Q: The target is a cyanobacterial 1,4-dihydroxy-2-naphthoyl-CoA hydrolase: MMIYYRTVRLGDTDAAGVVYFATALSICHEAYEASLEQAYINLRKFFNDPEQAIPIVHGEIDFFRPLFCGEKLEIHLLARQLKDSEFEIEYQIFKGSSEGEKAARALTRHVCINPISRQRSRLPDLMVQWLARINTTESERLY

The starting design is an antibody Fv: VH: QVQLQESGPGLVKPSETLSLTCTVSGFSIIGEDWHWVRQAPGKGLEWLGVIYYNGGTDYNTPFTSRLTISVDTSKNQFSLKLSSVTAADTAVYYCAREFFGFFDHWGQGTLVTVSS VL: EIVLTQSPDFQSVTPKEKVTITCRASQSVGTSLHWYQQKPDQSPKLLIKHVNNLHSGIPSRFSGSGSGTDFTLTINSLEAEDAATYYCQQGKQLPFTFGQGTKLEIK

Co-folded model of the target and the binder:
């Protein structure tokens, strides 16, 4: 399983000095991007592919504890294929390690489409391979 | 150190309600999904149900009419109640933490015997 | 409900030998297949999560493989302390289910 290691930056915090919800989802997306890169997926090609797009169609987050500048985070990811065209990613955000305090949980749902017709299409083989790798790879530090 | 500990009566009479509590120490139960699993003597493991981080529950089909799982965040505990018990409910009962579909922490288990 | 069938039910093995335990699911569980060790009068202990991810503190002689419906737990160079009952578990869908168990004994 993939773990993304991230230190909370000053710019991640709001006027109250804590990470707000939109930034927390953006940090989860950093973890998703890092996992794609670790699987040797070129992000520029991936996010700009004219023949397939994999938009996020649902996102949710629940907060349990505030996050402050300078705190070291572990973001644990699990991806599940739901259909031939669809997967979800669950994120769990910890202060320190998974034995520490859980600060938040998030979930995103992703759908593969043809960007011209806007109809669902089958996940490409590189994404099926990524789905297999992200869940079964031993914990590697993603930075 | 994270520890889970089951507690409750070891003997319950038929037709009564089996009631167990899992006490969590070393971290907060907030934000986690908590499960009950049982094991009849000499048998395998049987999943009973879950209480989710948001208070929702799901129960294994044979138990939907008899099982209640609840949480008390102020005591850092969650509980199981199984009504109308029979001898078939004699088992070791485990509480467990789920993490991404697997159980990484288990209580030590408590034997509950259903007998007159 | 997803039924998990383990093979064998029981195996008596010599120390230092390789042991293979299989788990077959009645339908695909993807990579949501996990392995536990249970010694007499003890709770289950997580060994391997998501097919082949070794849990923290578990010796490297344990390994897992497979996908979909067919999975394998391997113990390379069996040690006396490995005498236990082993369970597979699927976490793909509720109800979560366990295999019937494989008991290993040392000759």
């Amino acid at each position: 399983m993939m773990i993304y290691y991230r230190t909370v930056r000053l710019g991640d915090t709001d006027a109250a000095g804590v990470v707000y919800f939109a930034t927390a989802l953006s940090i989860c997306h950093e973890a998703y991007e890092a996992s794609l890169e670790q699987a040797y997926i070129n992000l520029r090609k991936f996010f700009n592919d004219p023949e397939q797009a994999i938009p996020i169609v649902h996102g949710e987050i629940d907060f349990f504890r505030p996050l402050f500048c300078g705190e070291k985070l572990e973001i644990h990811l699990l991806a599940r294929q739901l259909k031939d065209s669809e997967f979800e990613i669950e994120y769990q955000i910890f202060k320190g390690s998974s034995e520490g305090e859980k600060a938040a949980r998030a979930l995103t749902r992703h759908v593969c489409i043809n960007p011209i017709s806007r109809q669902r299409s089958r996940l490409p083989d590189l994404m099926v391979q990524w789905l297999a790798r992200i869940n079964t790879t031993e914990s590697e530090r993603l930075y | 150190q994270v520890q889970l500990q089951e507690s409750g009566p070891g003997l319950v009479k038929p037709s009564e309600t089996l009631s167990l509590t899992c006490t969590v120490s070393g971290f907060s139960i907030i934000g986690e999904d908590w499960h009950w699993v049982r094991q009849a003597p000499g048998k395998g493991l049987e999943w009973l149900g879950v209480i989710y981080y948001n208070g929702g529950t799901d129960y294994n089909t044979p138990f939907t009419s008899r099982l209640t799982i609840s949480v008390d965040t102020s005591k850092n505990q969650f509980s199981l109640k199984l009504s109308s018990v029979t001898a078939a409910d004699t088992a070791v009962y485990y509480c467990a933490r789920e993490f991404f579909g697997f159980f990484d922490h288990w209580g030590q288990g408590t034997l509950v015997t259903v007998s007159s | 409900e997803i039924v998990l069938t383990q093979s064998p039910d029981f195996q008596s093995v010599t120390p230092k030998e390789k042991v293979t335990i299989t788990c077959r699911a009645s339908q695909s569980v993807g990579t949501s297949l996990h392995w536990y060790q249970q010694k007499p009068d003890q709770s289950p202990k997580l060994l391997i999560k998501h097919v082949n991810n070794l849990h923290s503190g578990i010796p490297s002689r344990f390994s897992g493989s497979g996908s979909g419906t067919d999975f394998t737990l391997t113990i390379n160079s069996l040690e006396a302390e490995d005498a236990a009952t082993y369970y597979c578990q699927q976490g793909k869908q509720l109800p979560f289910t366990f295999g019937q168990g494989t008991k290993l004994e040392i000759k």

How does it sit on the target?

A: All structures and outcomes here are computed predictions rather than measurements, so real binding may differ. Antibody residues carry H: or L: for the heavy or light chain, target residues have no prefix, and numbering is sequential along each chain.

CDR-H3 lies across the target's strands. H:F99 rests against H76, Q92, F94 and S98, H:F100 against M1, H76, L78, E90 and Q92, and H:F102 against M1. In CDR-H1, H:E32 and H:D33 form salt bridges with K102 and R105 respectively, and H:I30 touches F64. H:Y53 of CDR-H2 hydrogen-bonds to D62 and leans on F64 and R105. The light chain meets M1, L78 and the stretch around N135 and T136.

Q: What does H:F99→M/H:F100→K do?

A: It is predicted to destabilize the complex greatly. Both rings on the strands give way to flexible chains, one of them charged, and the antibody no longer has a reliable placement. Lysine probably suits the nonpolar surface of M1 and L78 poorly, but the two effects cannot be separated.

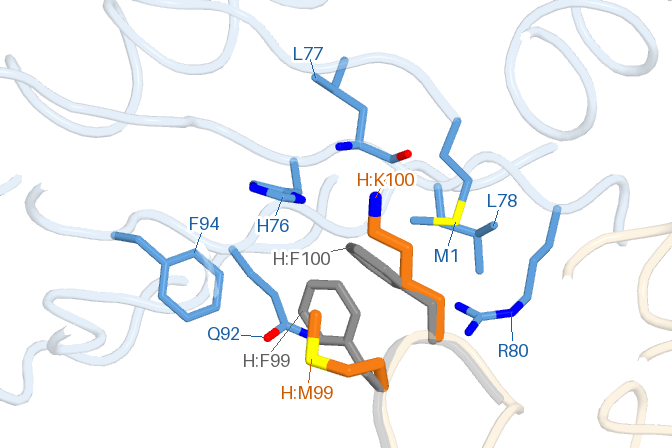
H:F99→M/H:F100→K is laid onto the earlier design's pose, with old side chains gray, new ones orange, and target residues including M1, H76, L78 and F94 blue. Each close-up shows one of several predicted models, with close polar atoms joined by dashes; some don't hold up in repeat predictions, and the text doesn't count them.

Q: And H:G31→Y?

A: Predicted affinity is much lower. This CDR-H1 glycine hydrogen-bonds to K102 and R105 through its backbone, and with tyrosine the binding mode becomes uncertain. That close approach may leave no room for a ring, or may need a backbone shape that glycine adopts more easily.

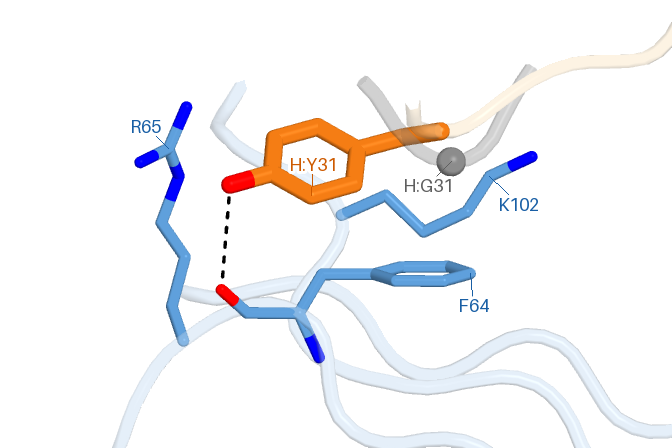
H:G31→Y is shown with target residues F64, R65 and K102.

Q: How does H:G101→R fare?

A: It is expected to enhance affinity, and this mutant becomes the working design. The CDR-H3 glycine has no consistent contact, whereas arginine reaches E90 and forms a salt bridge. It also comes near the positive R80, but the new pairing apparently outweighs that repulsion.

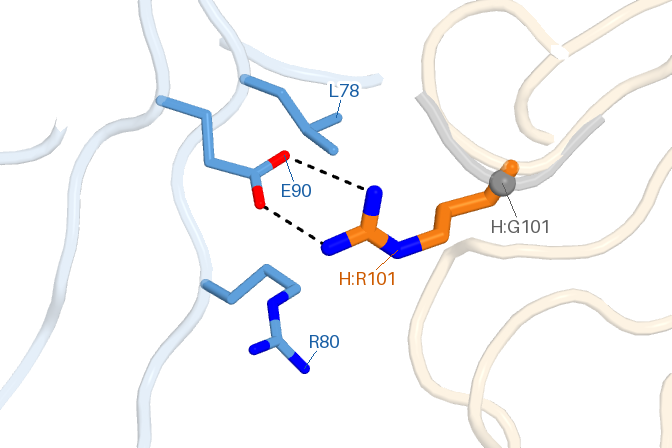
H:G101→R appears beside target residues L78, R80 and E90.

Q: What about H:D33→E/L:N52→D?

A: The pair is expected to reduce affinity sharply. In the working design, H:D33 pairs with R105, while L:N52 in CDR-L2 touches T136 and hydrogen-bonds to its backbone. The mutant has no dependable arrangement. Glutamate may be too long for the bridge, and aspartate lacks asparagine's side-chain hydrogen-bond donor, so either could be responsible.

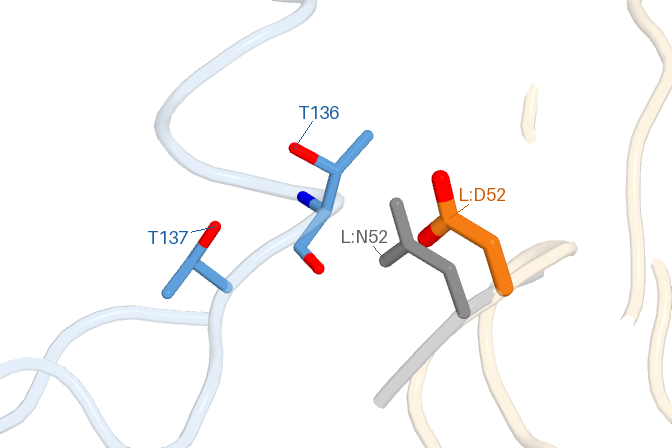
L:N52→D is drawn with target residues T136 and T137.

Q: What happens with H:F100→M?

A: Predicted affinity is far lower. The phenylalanine nestles among M1, H76, L77, L78, E90 and Q92, and with methionine no clear binding mode emerges. Since methionine is also nonpolar, the ring's breadth and rigidity seem to matter in this design.

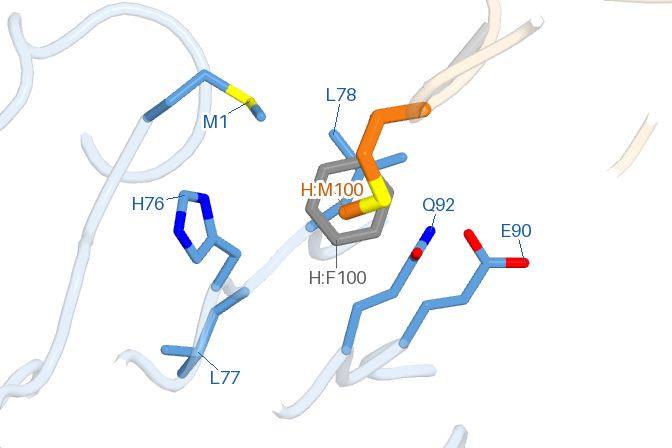
H:F100→M is overlaid on the earlier design's pose, among target residues M1, H76, L77, L78, E90 and Q92.

Q: And H:F100→H?

A: This is predicted to destabilize the complex severely, leaving its geometry uncertain. Histidine keeps a flat ring, but a smaller, more polar one, which probably covers M1 and L78 less well.

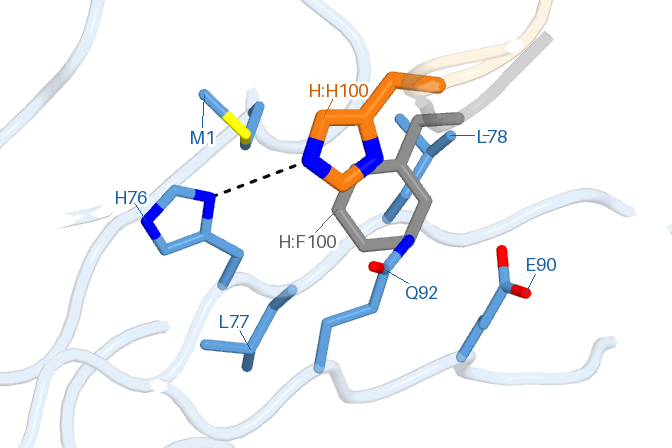
H:F100→H is shown among target residues M1, H76, L77, L78, E90 and Q92.

Q: What does L:G30→R do?

A: It is expected to reduce affinity. The CDR-L1 glycine has no regular partner, and arginine lies against Q81. Elsewhere L:K49 picks up M1 while L:V51 loses T136. The light chain may shift unfavorably, though these contacts do not clearly explain the result.

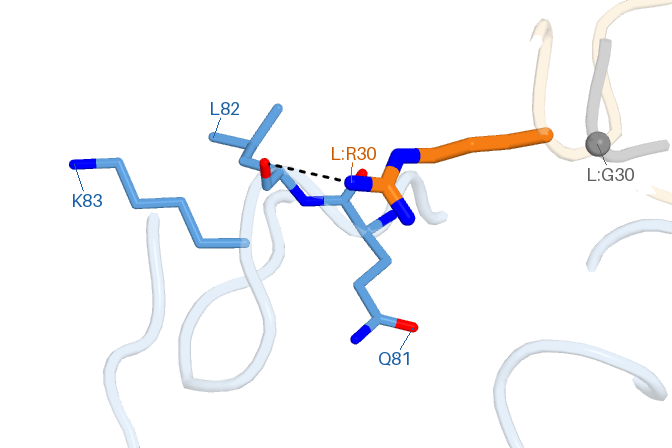
L:G30→R appears with target residues Q81, L82 and K83.

Q: How about H:N54→R?

A: It is predicted to stabilize the complex, and joins H:G101→R in the working design. The CDR-H2 asparagine makes no lasting contact, but arginine forms salt bridges with E60 and D62. Its length and positive charge appear to suit this acidic patch on a strand, even though H:S28 loses its hydrogen bond to R65.

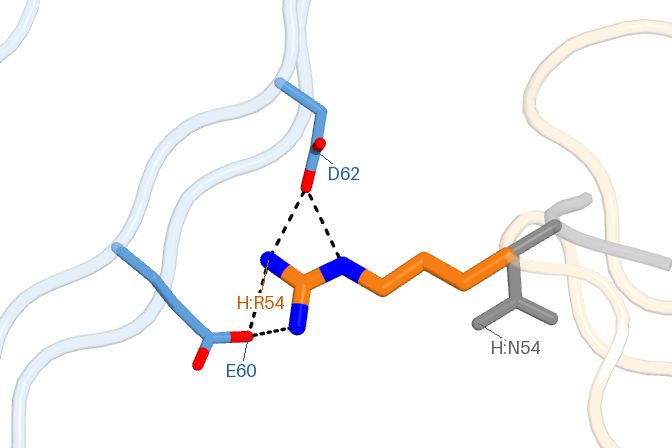
H:N54→R is drawn beside target residues E60 and D62.

Q: What does L:G30→R do in this new background?

A: Predicted affinity is essentially unchanged, so glycine stays. Arginine again rests on Q81 and now hydrogen-bonds to its backbone, while L:H50 loses touch with L78. Gain and loss may cancel. The same replacement can thus fare differently after a change on the other chain.

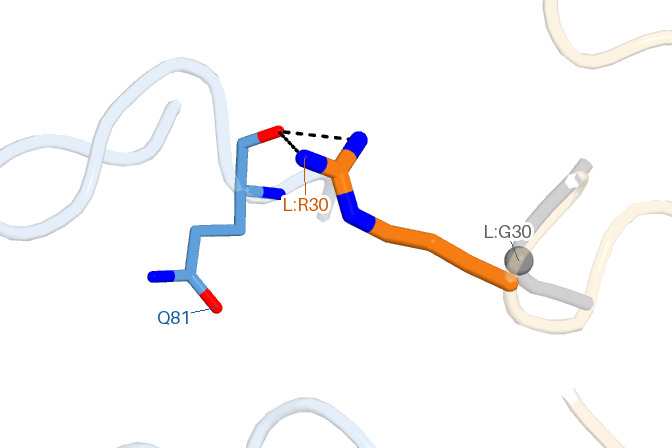
L:G30→R is shown next to target residue Q81.

Q: What comes of H:I30→K/H:F99→D?

A: They are expected to reduce affinity greatly. H:I30 normally lies against F64, and H:F99 against H76, Q92 and F94, but the mutant cannot be placed reliably. Burying charges against aromatic target residues is probably costly, although neither replacement is isolated here.

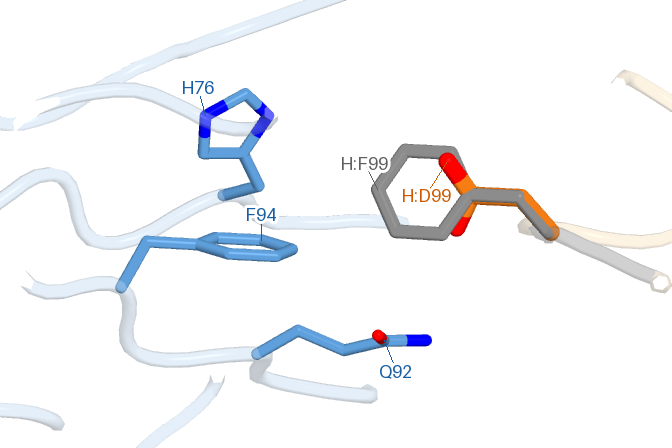
H:F99→D is superimposed on the earlier design's pose, with target residues H76, Q92 and F94.

Q: And H:R54→Y?

A: Predicted affinity is lower, so arginine remains. Tyrosine gives up the bridges to E60 and D62 and finds no stable contact, although the bond from H:S28 to R65 returns. With both asparagine and tyrosine falling short, positive charge rather than bulk looks like the useful property.

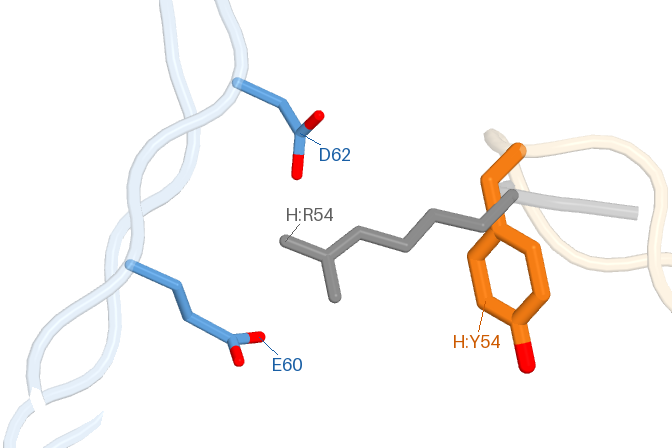
H:R54→Y appears beside target residues E60 and D62.

Q: What is the effect of L:N52→S/L:K92→E?

A: The pair is predicted to stabilize the complex substantially, and both enter the working design. L:N52 by now only grazes T136, whereas serine hydrogen-bonds to its backbone. In CDR-L3, L:K92 just brushes the like-charged R80, whereas glutamate forms a salt bridge and a backbone hydrogen bond with it. Meanwhile H:R101 gives up its bridge to E90 and settles against R80. The charge reversal is a plausible source of the gain, but its share cannot be separated from the serine's.

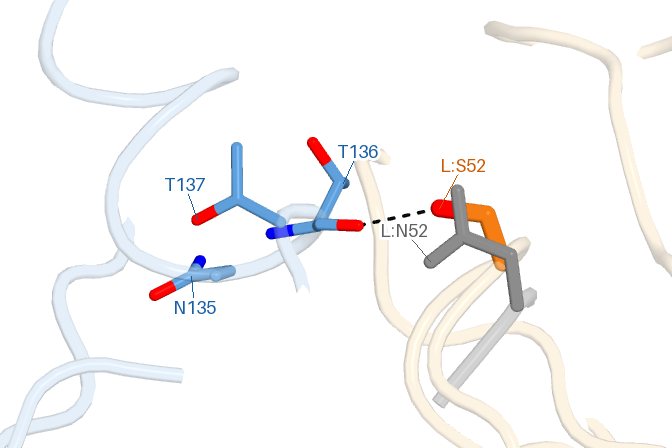
L:N52→S is drawn with target residues N135, T136 and T137.

Q: How does H:F99→L/H:R101→H compare?

A: It is expected to reduce affinity. Leucine keeps F94 but loses the ring's contacts with H76 and Q92. Histidine removes the like-charge encounter with R80, but also the packing there, and only skims L78 and E90. H:R97 gains a hydrogen bond to the backbone of S98, yet the two shorter side chains probably leave too much of the strands uncovered.

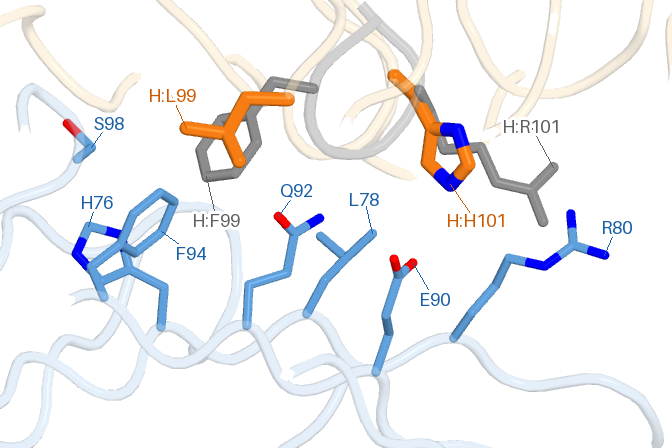
H:F99→L/H:R101→H is shown with target residues including H76, L78, R80, E90, Q92 and F94.

Q: What about H:F100→M/L:E92→Y?

A: Predicted affinity is lower. Tyrosine loses glutamate's salt bridge and hydrogen bond to R80, and H:R101 shifts its packing from R80 to L78. Methionine this time touches the same residues as phenylalanine, so this background may tolerate it better than the earlier one. The lost grip on R80 is a likely cost, but methionine may contribute too.

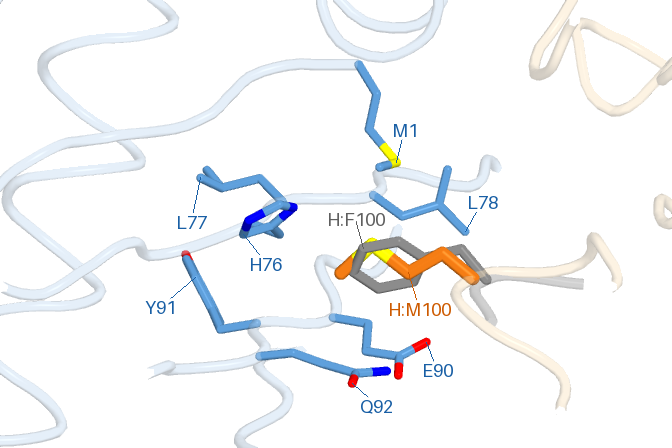
H:F100→M appears among target residues including M1, H76, L78, E90 and Q92.

Q: And H:D33→Y?

A: It is predicted to destabilize the complex greatly. The aspartate that bridges to R105 becomes a bulky neutral ring, and no trustworthy binding mode remains. Lost charge, crowding or both could explain this.

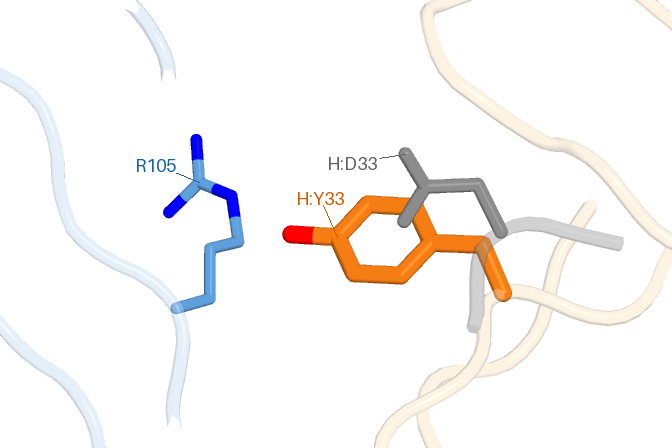
H:D33→Y is drawn beside target residue R105.

Q: Which design comes out best overall?

A: The one carrying H:N54→R/H:G101→R/L:N52→S/L:K92→E, whose predicted affinity is far higher than the starting design's and whose interface is modelled with confidence: VH: QVQLQESGPGLVKPSETLSLTCTVSGFSIIGEDWHWVRQAPGKGLEWLGVIYYRGGTDYNTPFTSRLTISVDTSKNQFSLKLSSVTAADTAVYYCAREFFRFFDHWGQGTLVTVSS VL: EIVLTQSPDFQSVTPKEKVTITCRASQSVGTSLHWYQQKPDQSPKLLIKHVSNLHSGIPSRFSGSGSGTDFTLTINSLEAEDAATYYCQQGEQLPFTFGQGTKLEIK

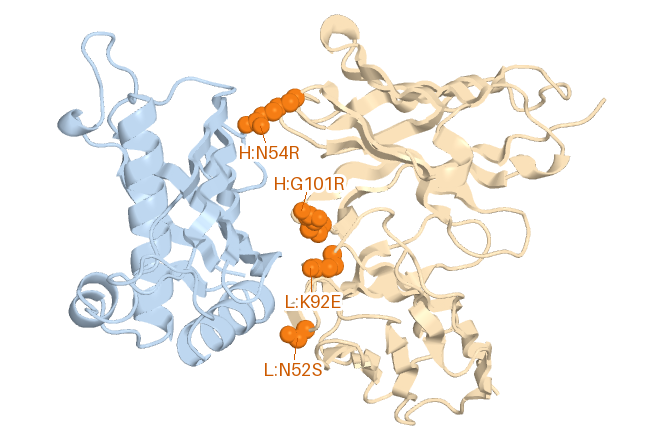
The whole final complex is shown with the target pale blue, the antibody pale orange, and side chains that differ from the start as orange spheres.

Q: What does this target want from a binder?

A: The predictions favor an aromatic center, with phenylalanines at H:99 and H:100 covering the strands around H76, L78, Q92 and F94. The evidence is most direct for H:100. Around them they favor matched charges: aspartate at H:33 for R105, arginine at H:54 for E60 and D62, and glutamate at L:92 for R80, the last supported together with serine at L:52 for the backbone of T136. Arginine is also preferred at H:101, where it can reach E90 or lie against R80, and glycine at H:31, where the backbone meets K102 and R105.

They argue against charged or smaller side chains in the aromatic center, bulky rings at H:31 or H:33, and trading a salt bridge for tyrosine. Reaching for Q81 with arginine at L:30 brings no predicted benefit.